# Editing a minibinder against MutT

The target is the DNA mismatch repair protein MutT from Mycoplasmopsis felis.

Target sequence: MEDVFFEGQNGTKFKYRVSIIIKNKNKILIASDPWSNYWYLPGGKVNLSESINNAIKRELKEELDLDVKLIKKHWLVESSFFNEFNKKQYHELSIIASVIPKNKEIFEKQEIITNINGHKLTLKWININELNQINFHPKFLVSKLKRKLPENVEVFTDFN

Starting binder: QPQPLDPDDPEVQKKMGDPEILRSLIGHLEDGDVGMPIPAVIEQLEKLLAEAREAGDEELVAAAEEVLAVARAVQ

In silico complex, binder last:
């Protein structure tokens, strides 16, 4: 399947992804990889002709063998940033959603290491109140996750 | 948004020396979320490849060649 990924005439790259909140009581599942020096929500790129719900189901099945009962969408994040390392401009849409898993086994392991299709991830449970003690992104979520998640989708704008 | 990585950091160099971890850089290169300048990645991979060939480390040679090809393509 082909990701949503386009380049404009001026070289600006467009990306479209989902990020997934999985809670266990006061803990949330976070991910990192060997080439990032920060923690983030598990997720991935949306494919062409793929709904947001299907992208979430696919990503969780592929990475965690996780089936879900419920998906709720909470944020649309729009961002624009310049990557100094490759000298390219990015325009990104990201959907932040929460899920309720069918499989309870994911709650039983404190840490999960996956290596799927060359993607190596470390996932772990962390207390939401401890997110401000680590390098977690996006930063705006740290305070938002301590509160009730929005019942309706909210837009968050991060343009540089 | 990529966060900076120092290519001279011993921990970064250790990661480059592990074929499985090194191959995991490909996705970051393709997605444009590498926290190192692409010319610096290429320079480090060229050094690594020369050293791996001298040591006869066939798995690391294969990984370095694969990642280097991607880094050059996205430069």
């Amino acid at each position: 399947m082909e990701d949503v990924f386009f380049e404009g005439q001026n070289g600006t790259k467009f990306k479209y992804r989902v990020s997934i909140i999985i809670k266990n009581k006061n803990k949330i599942l976070i991910a990192s990889d060997p080439w990032s020096n920060y923690w983030y929500l598990p997720g991935g790129k949306v494919n062409l002709s793929e709904s947001i719900n299907n992208a979430i189901k696919r990503e969780l099945k592929e990475e965690l063998d996780l089936d879900v009962k419920l998906i709720k969408k909470h944020w649309l994040v729009e961002s624009s940033f310049f990557n100094e390392f490759n000298k390219k401009q990015y325009h990104e849409l990201s959907i932040i959603a929460s899920v309720i898993p069918k499989n309870k086994e994911i709650f039983e392991k404190q840490e999960i290491i996956t290596n799927i299709n060359g993607h190596k991830l470390t996932l772990k449970w962390i207390n939401i109140n401890e997110l401000n003690q680590i390098n977690f992104h996006p930063k705006f979520l740290v305070s938002k996750l301590k509160r009730k998640l929005p019942e309706n989708v909210e837009v968050f704008t991060d343009f540089n | 948004q990529p966060q900076p990585l120092d290519p001279d950091d011993p921990e970064v160099q250790k990661k480059m020396g592990d074929p499985e971890i090194l191959r995991s850089l490909i996705g970051h290169l393709e997605d444009g979320d590498v926290g190192m300048p692409i010319p610096a990645v290429i320079e480090q991979l060229e050094k690594l490849l020369a050293e791996a060939r001298e040591a006869g480390d066939e798995e690391l040679v294969a990984a370095a060649e694969e990642v280097l090809a991607v880094a050059r393509a996205v430069q």

All structures here are computed, and every effect on binding is judged from those predictions rather than measured.

## Step 1: I21R and H28F

The starting binder is our first working design. In its second helix, Ile21 rests against the target's Pro34, Trp35 and Lys120, while His28 touches target Trp35 and hydrogen-bonds to target Asp33. Against the working design, the pair is predicted to be far worse. No reliable pose emerges. Arginine puts charge into a largely nonpolar contact and phenylalanine cannot hydrogen-bond, so either could be responsible.

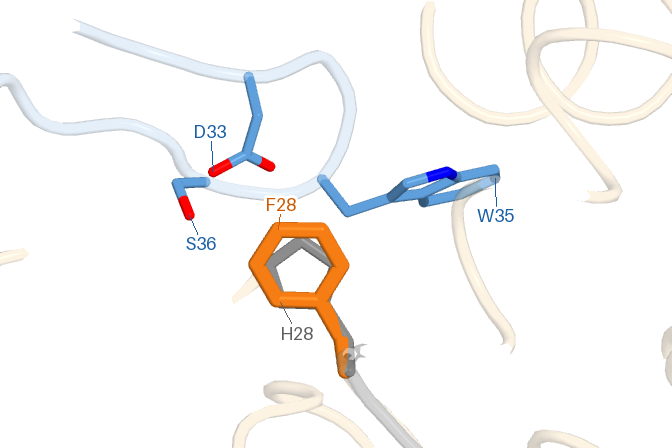
H28F laid onto the earlier pose near target Asp33, Trp35 and Ser36, with the old side chain gray, the new one orange and target residues blue. Dashes in these pictures mark polar contacts in a single prediction; a bond that most other predictions lack is treated as absent in the text.

## Step 2: D33V and G35R

In the loop after the binder's second helix, Asp33 grazes target Lys15 and Gly35 grazes target Phe85. Under these edits, predicted affinity goes down. Val33 makes only glancing contact, Arg35 leans on target Phe85, and the binder's N-terminal tail rearranges. Losing a negative charge near a lysine, or a flexible glycine, may outweigh the added packing.

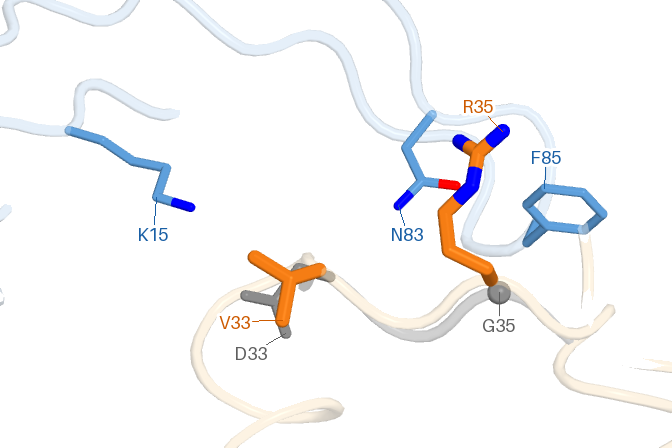
D33V and G35R with target Lys15, Asn83 and Phe85.

## Step 3: K15Y and M36Y

Lys15, in the binder's first helix, lies against target Pro34 and Trp35 and hydrogen-bonds to the proline's backbone. The binder's loop residue Met36 also touches that tryptophan. The computed binding verdict is strongly unfavorable. Tyr15 keeps the packing without the hydrogen bond, Tyr36 leaves the tryptophan, and the pose shifts. The rigid rings may fit poorly where flexible chains once lay.

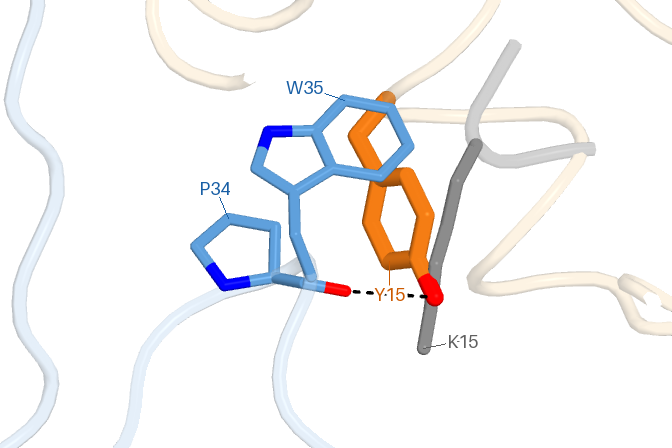
K15Y beside target Pro34 and Trp35.

## Step 4: Q1S, K15E and P37V

The binder's Gln1 contacts target Phe81, its Lys15 bonds to the backbone of target Pro34, and its loop residue Pro37 sits on target Phe85. For binding, this trio is predicted to be highly detrimental. The complex has no dependable pose. Glutamate cannot donate lysine's hydrogen bond, one plausible cause among three changes.

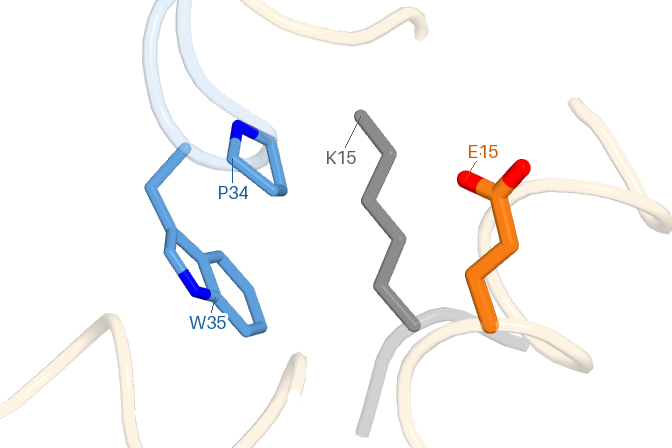
K15E laid onto the earlier pose by target Pro34 and Trp35.

## Step 5: H28M and P37M

Methionine replaces both the binder's His28, bonded to target Asp33, and its Pro37, packed on target Phe85. The modelled consequence for complex formation is a large loss. Both methionines still touch those partners, but the hydrogen bond is gone. Nonpolar contact may be a poor substitute for it, and removing proline could also loosen the loop.

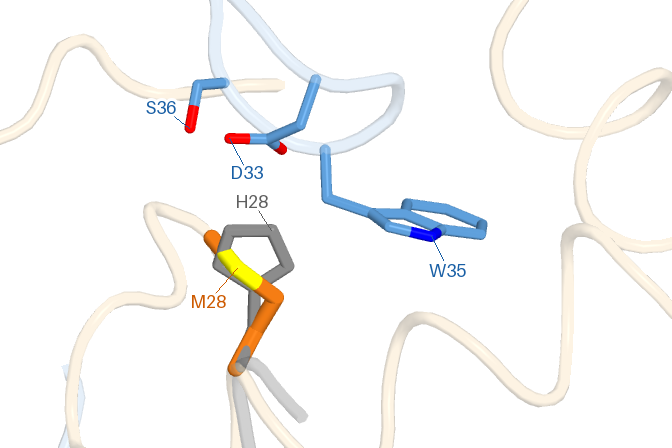
H28M with target Asp33, Trp35 and Ser36.

## Step 6: Q1R and G27R

The binder's terminal Gln1 touches target Phe81, and Gly27, in its second helix, scarcely reaches target His119. Compared with the working design, predicted binding is better. Arg1 keeps its contact and adds a salt bridge to target Asp158, while Arg27 packs against and hydrogen-bonds to target His119. Long side chains appear to reach unused partners, though the credit cannot be divided. Both edits enter the working design.

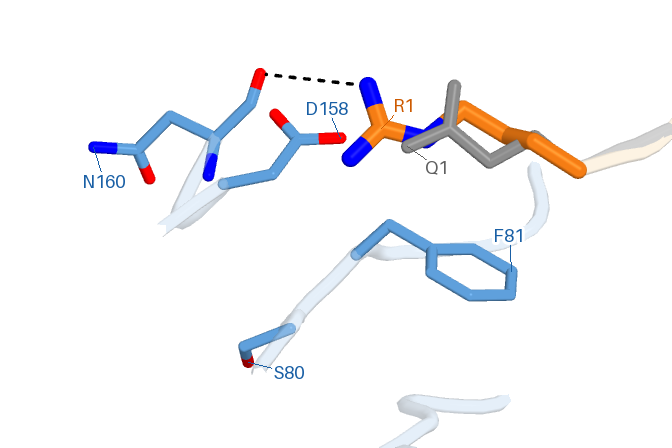
Q1R among target Ser80, Phe81, Asp158 and Asn160.

## Step 7: G32V and G35K

Both glycines belong to the binder's interface loop: Gly32 makes a backbone hydrogen bond to target Asn83, and Gly35 brushes target Phe85. Expected affinity goes down sharply, and no trustworthy pose is found. Valine, branched close to the backbone, may restrict the loop's shape, or lysine may be repelled by nearby target lysines.

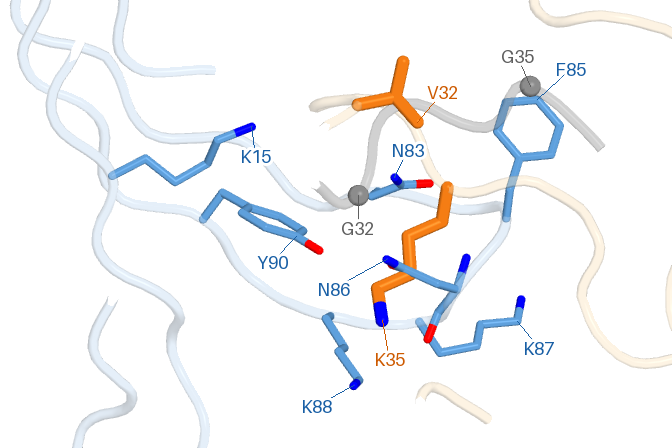
G32V and G35K laid onto the earlier pose near target Lys15, Asn83, Phe85 and Lys88.

## Step 8: E20D and L22T

On the binder's second helix, Glu20 hydrogen-bonds to target Asn115, and Leu22 just reaches target Trp35. The predicted verdict is unfavorable. Asp20 loses the bond, probably because it is one carbon shorter, and Thr22 stays peripheral. Both replacements also suit a helix less well.

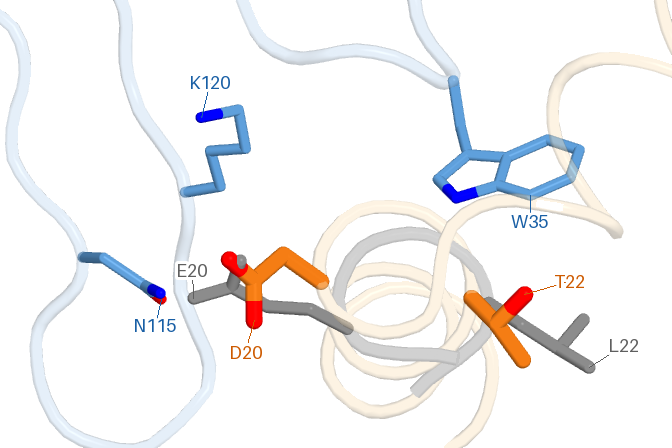
E20D and L22T with target Trp35, Asn115 and Lys120.

## Step 9: E20H and H28Y

These edits replace the binder's hydrogen-bonding partners for target Asn115 (Glu20) and target Asp33 (His28). Together they are computed to be very detrimental to binding. His20 finds no lasting contact, while Tyr28 still bonds to target Asp33 and touches target Trp35. Keeping that bond is thus not enough here; the cost may lie in tyrosine's bulk or the missing glutamate.

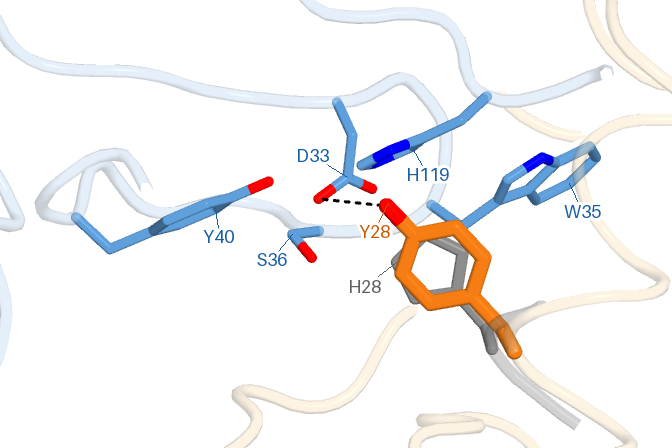
H28Y with target Asp33, Trp35, Tyr40 and His119.

## Step 10: Q3I and K15M

Gln3, in the binder's tail, touches target Tyr38, and binder Lys15 both packs on and bonds to target Pro34. The predicted result for complex formation is a loss. Ile3 extends its contacts to target Asn37 and His137. Met15 preserves the packing but lacks the hydrogen bond, as Tyr15 did, which suggests that lysine's amino group matters.

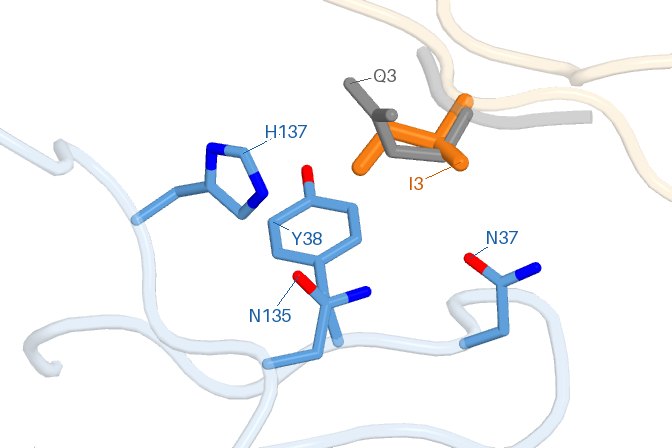
Q3I with target Asn37, Tyr38, Asn135 and His137.

## Step 11: M16L and V34E

Met16, in the binder's first helix, contacts target Trp35, and its loop residue Val34 skims target Phe85. Beside the working design, this variant is predicted to bind far worse. Leu16 retains its contact and Glu34 settles against target Phe85, while binder Pro2 moves away from target Asn83 and Phe85. These contacts do not readily explain so large a drop.

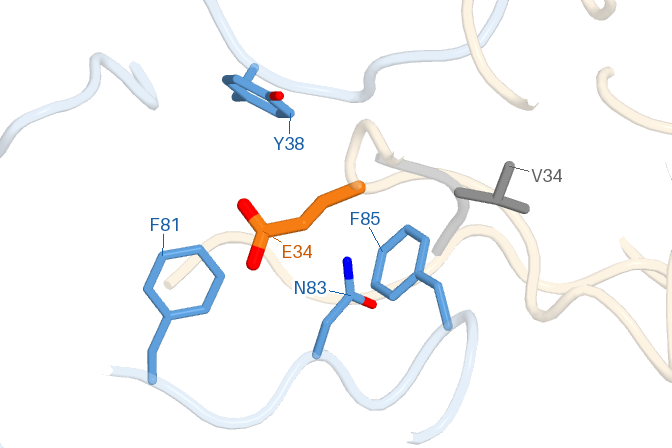
V34E with target Tyr38, Phe81, Asn83 and Phe85.

## Step 12: L22S and P37V

The binder's Leu22 lies at the edge of target Trp35, and its Pro37 rests on target Phe85. Modelled affinity falls steeply, leaving no credible pose. Leucine may support the binder's own fold, and proline may hold the loop in shape. All three variants lacking that proline fare badly, though each carries other edits.

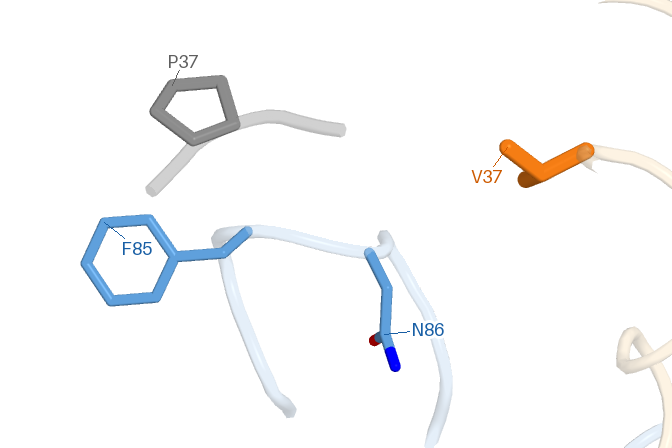
P37V laid onto the earlier pose by target Phe85 and Asn86.

## Step 13: L5M and H28G

Leu5, in the binder's tail, contacts target Trp35 and Asn37, while binder His28 bridges target Asp33 and Trp35. The verdict on predicted binding is very unfavorable. Met5 keeps its partners and adds target Ser36, but Gly28 makes no stable contact. Glycine removes the packing and the hydrogen bond and tends to weaken helices, making it the likelier cause.

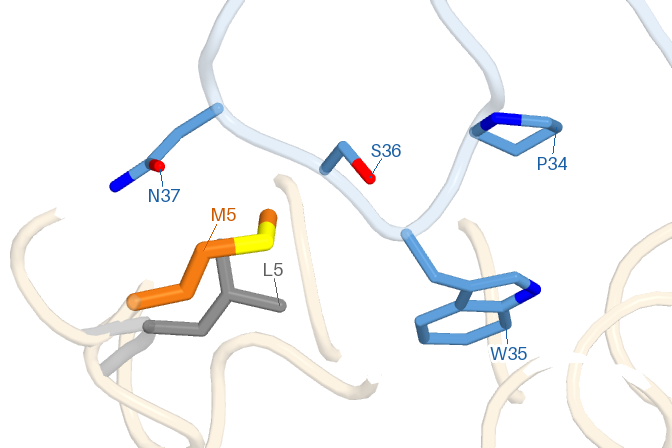
L5M with target Pro34, Trp35, Ser36 and Asn37.

## Step 14: P2N and G32D

The binder's Pro2 lies against target Asn83 and Phe85, and its Gly32 bonds through the backbone to that asparagine. For binding, the pair is predicted to be beneficial. Asn2 keeps contact with target Asn83. Asp32 forms salt bridges with target Lys13 and Lys88 and a backbone hydrogen bond to target Tyr90. Binder Gln3 and Val34 also gain hydrogen bonds. An acid between two lysines is a plausible source of the gain, although it is not tested alone. Both edits join the working design.

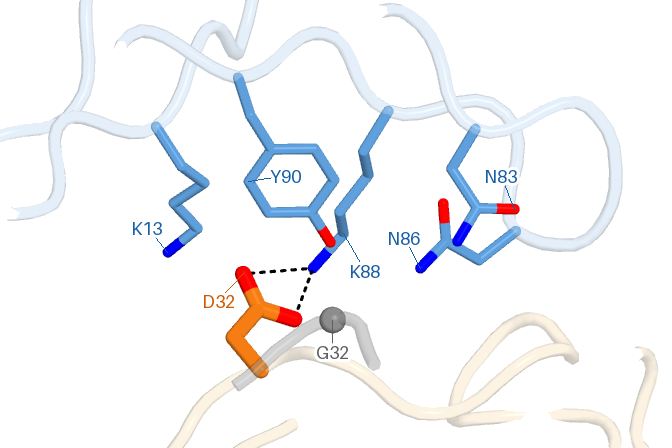
G32D with target Lys13, Asn83, Asn86, Lys88 and Tyr90.

## Step 15: R23Q and D33E

Arg23, on the binder's second helix, grazes target Gly118, and binder Asp33 lightly touches target Lys15 and Tyr90. The expected effect on complex formation is a large loss. Gln23 remains marginal and Glu33 gains a salt bridge to target Lys15, but binder Asn2 and Gln3 lose interactions. The new bridge may come at the expense of the overall fit.

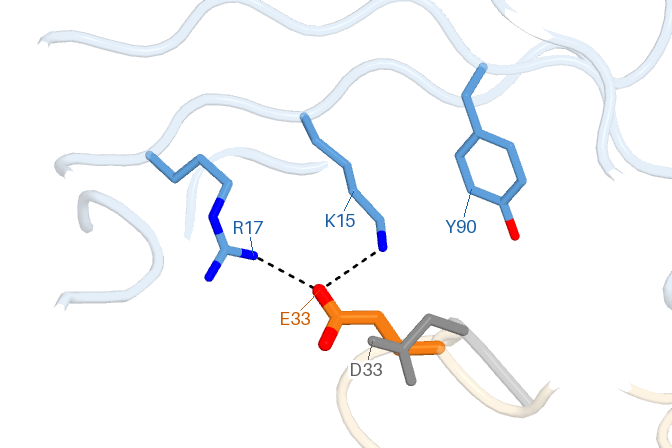
D33E with target Lys15, Arg17 and Tyr90.

## Step 16: Q3V, R23Y and R27H

The binder's Gln3 now hydrogen-bonds to the backbone of target Asn37, its Arg23 skims target Gly118, and its Arg27 bonds to target His119. Relative to the working design, computed binding is far worse. Val3 and His27 still pack but lose their hydrogen bonds, and Tyr23 adds little. Contact alone apparently does not replace those polar links.

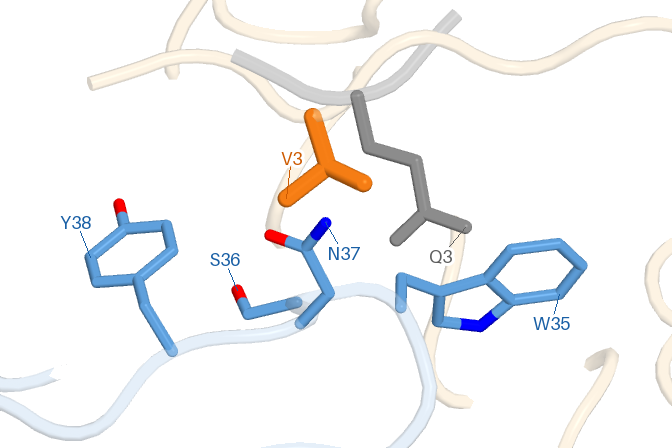
Q3V with target Trp35, Ser36, Asn37 and Tyr38.

## Step 17: I21D, R27E and G35E

Acids replace the binder's Ile21, which lies on target Pro34 and Trp35, its Arg27, bonded to target His119, and its Gly35, near target Phe85 and Asn86. Predicted affinity drops greatly, and no convincing pose remains. As in step 1, position 21 puts charge against nonpolar rings, and Glu27 might also be repelled by target Glu63.

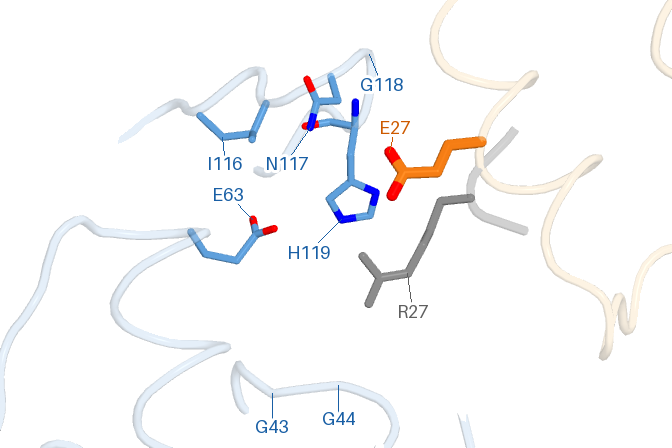
R27E with nearby target residues including Gly43, Glu63 and His119.

## Step 18: E20S and L25I

Binder Glu20 bonds to target Asn115 and touches target Lys120, while Leu25, on the same helix, contacts target Trp35. The modelled verdict is strongly unfavorable. Ile25 keeps its contact, but Ser20 loses both partners, and binder Arg27 loses its bond to target His119. Serine is probably too short, and isoleucine's branching may disturb the helix.

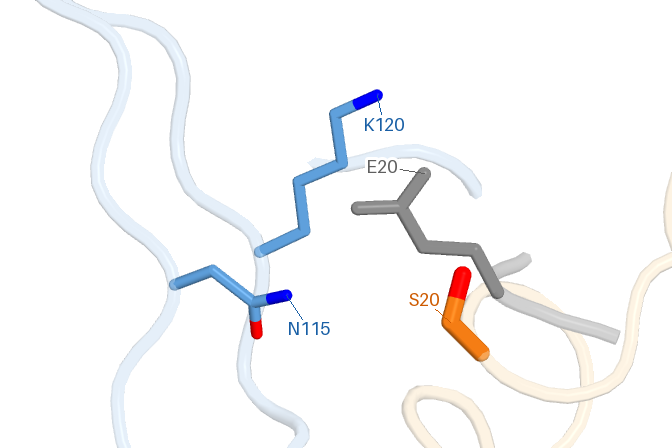
E20S with target Asn115 and Lys120.

## Step 19: R1Q, L25F and I26K

The binder's Arg1 now only brushes target Tyr38, Phe81, His137 and Asp158. On its second helix, Leu25 touches target Trp35, and Ile26 has no regular target partner. These edits are predicted to benefit binding. The restored Gln1 packs on target Tyr38 and hydrogen-bonds to target His137, Phe25 lies against the tryptophan, and Lys26 stays out of the interface. Binder Asn2 gains a bond to target Asn83. A better seated tail and aromatic packing could both contribute. All three edits are kept.

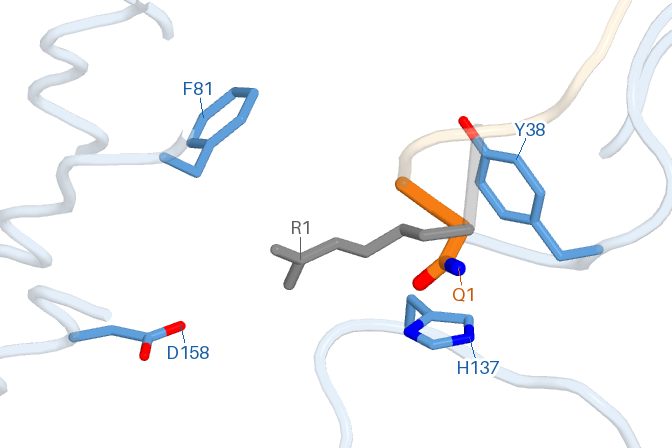
R1Q with target Tyr38, Phe81, His137 and Asp158.

## The resulting design

The design from step 19 is the best overall, with a confidently modelled interface and predicted binding far better than at the start. It carries P2N, L25F, I26K, G27R and G32D, with position 1 back to glutamine.

Final binder: QNQPLDPDDPEVQKKMGDPEILRSFKRHLEDDDVGMPIPAVIEQLEKLLAEAREAGDEELVAAAEEVLAVARAVQ

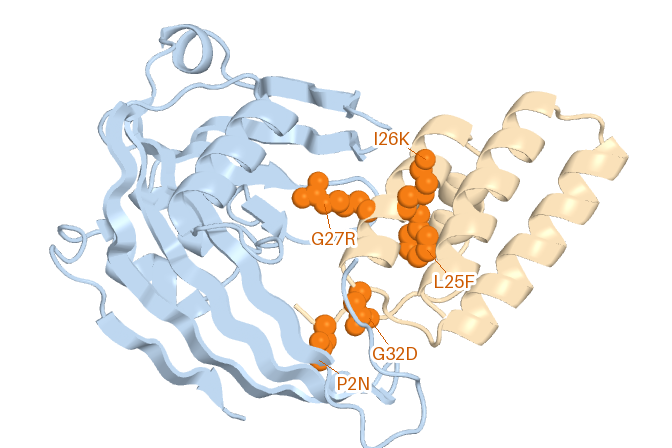
The whole final complex, with the target pale blue, the binder pale orange and side chains that differ from the start as orange spheres.

## What this target wants from a binder

The predictions favor a binder that surrounds target Trp35. Binder Leu5, Ile21 and Phe25 supply nonpolar packing, Ser24 hydrogen-bonds to it, and Lys15 and His28 combine packing with bonds to target Pro34 and Asp33, respectively.

Around that center, they favor polar side chains matched in reach and charge. In the final model, binder Glu20 reaches target Asn115, Arg27 forms salt bridges with target Glu59 and Glu63, and Asp32 pairs with target Lys88 and Tyr90. The binder's tail suits amides at positions 1 to 3, which bond to target His137, Asn83 and the backbone near Asn37.

The predictions argue against charge at binder position 21, shortening Glu20, and replacing Lys15, His28, Gly35 or Pro37. Because edits always come in groups, these preferences are inferences, firmest where several different replacements fare poorly.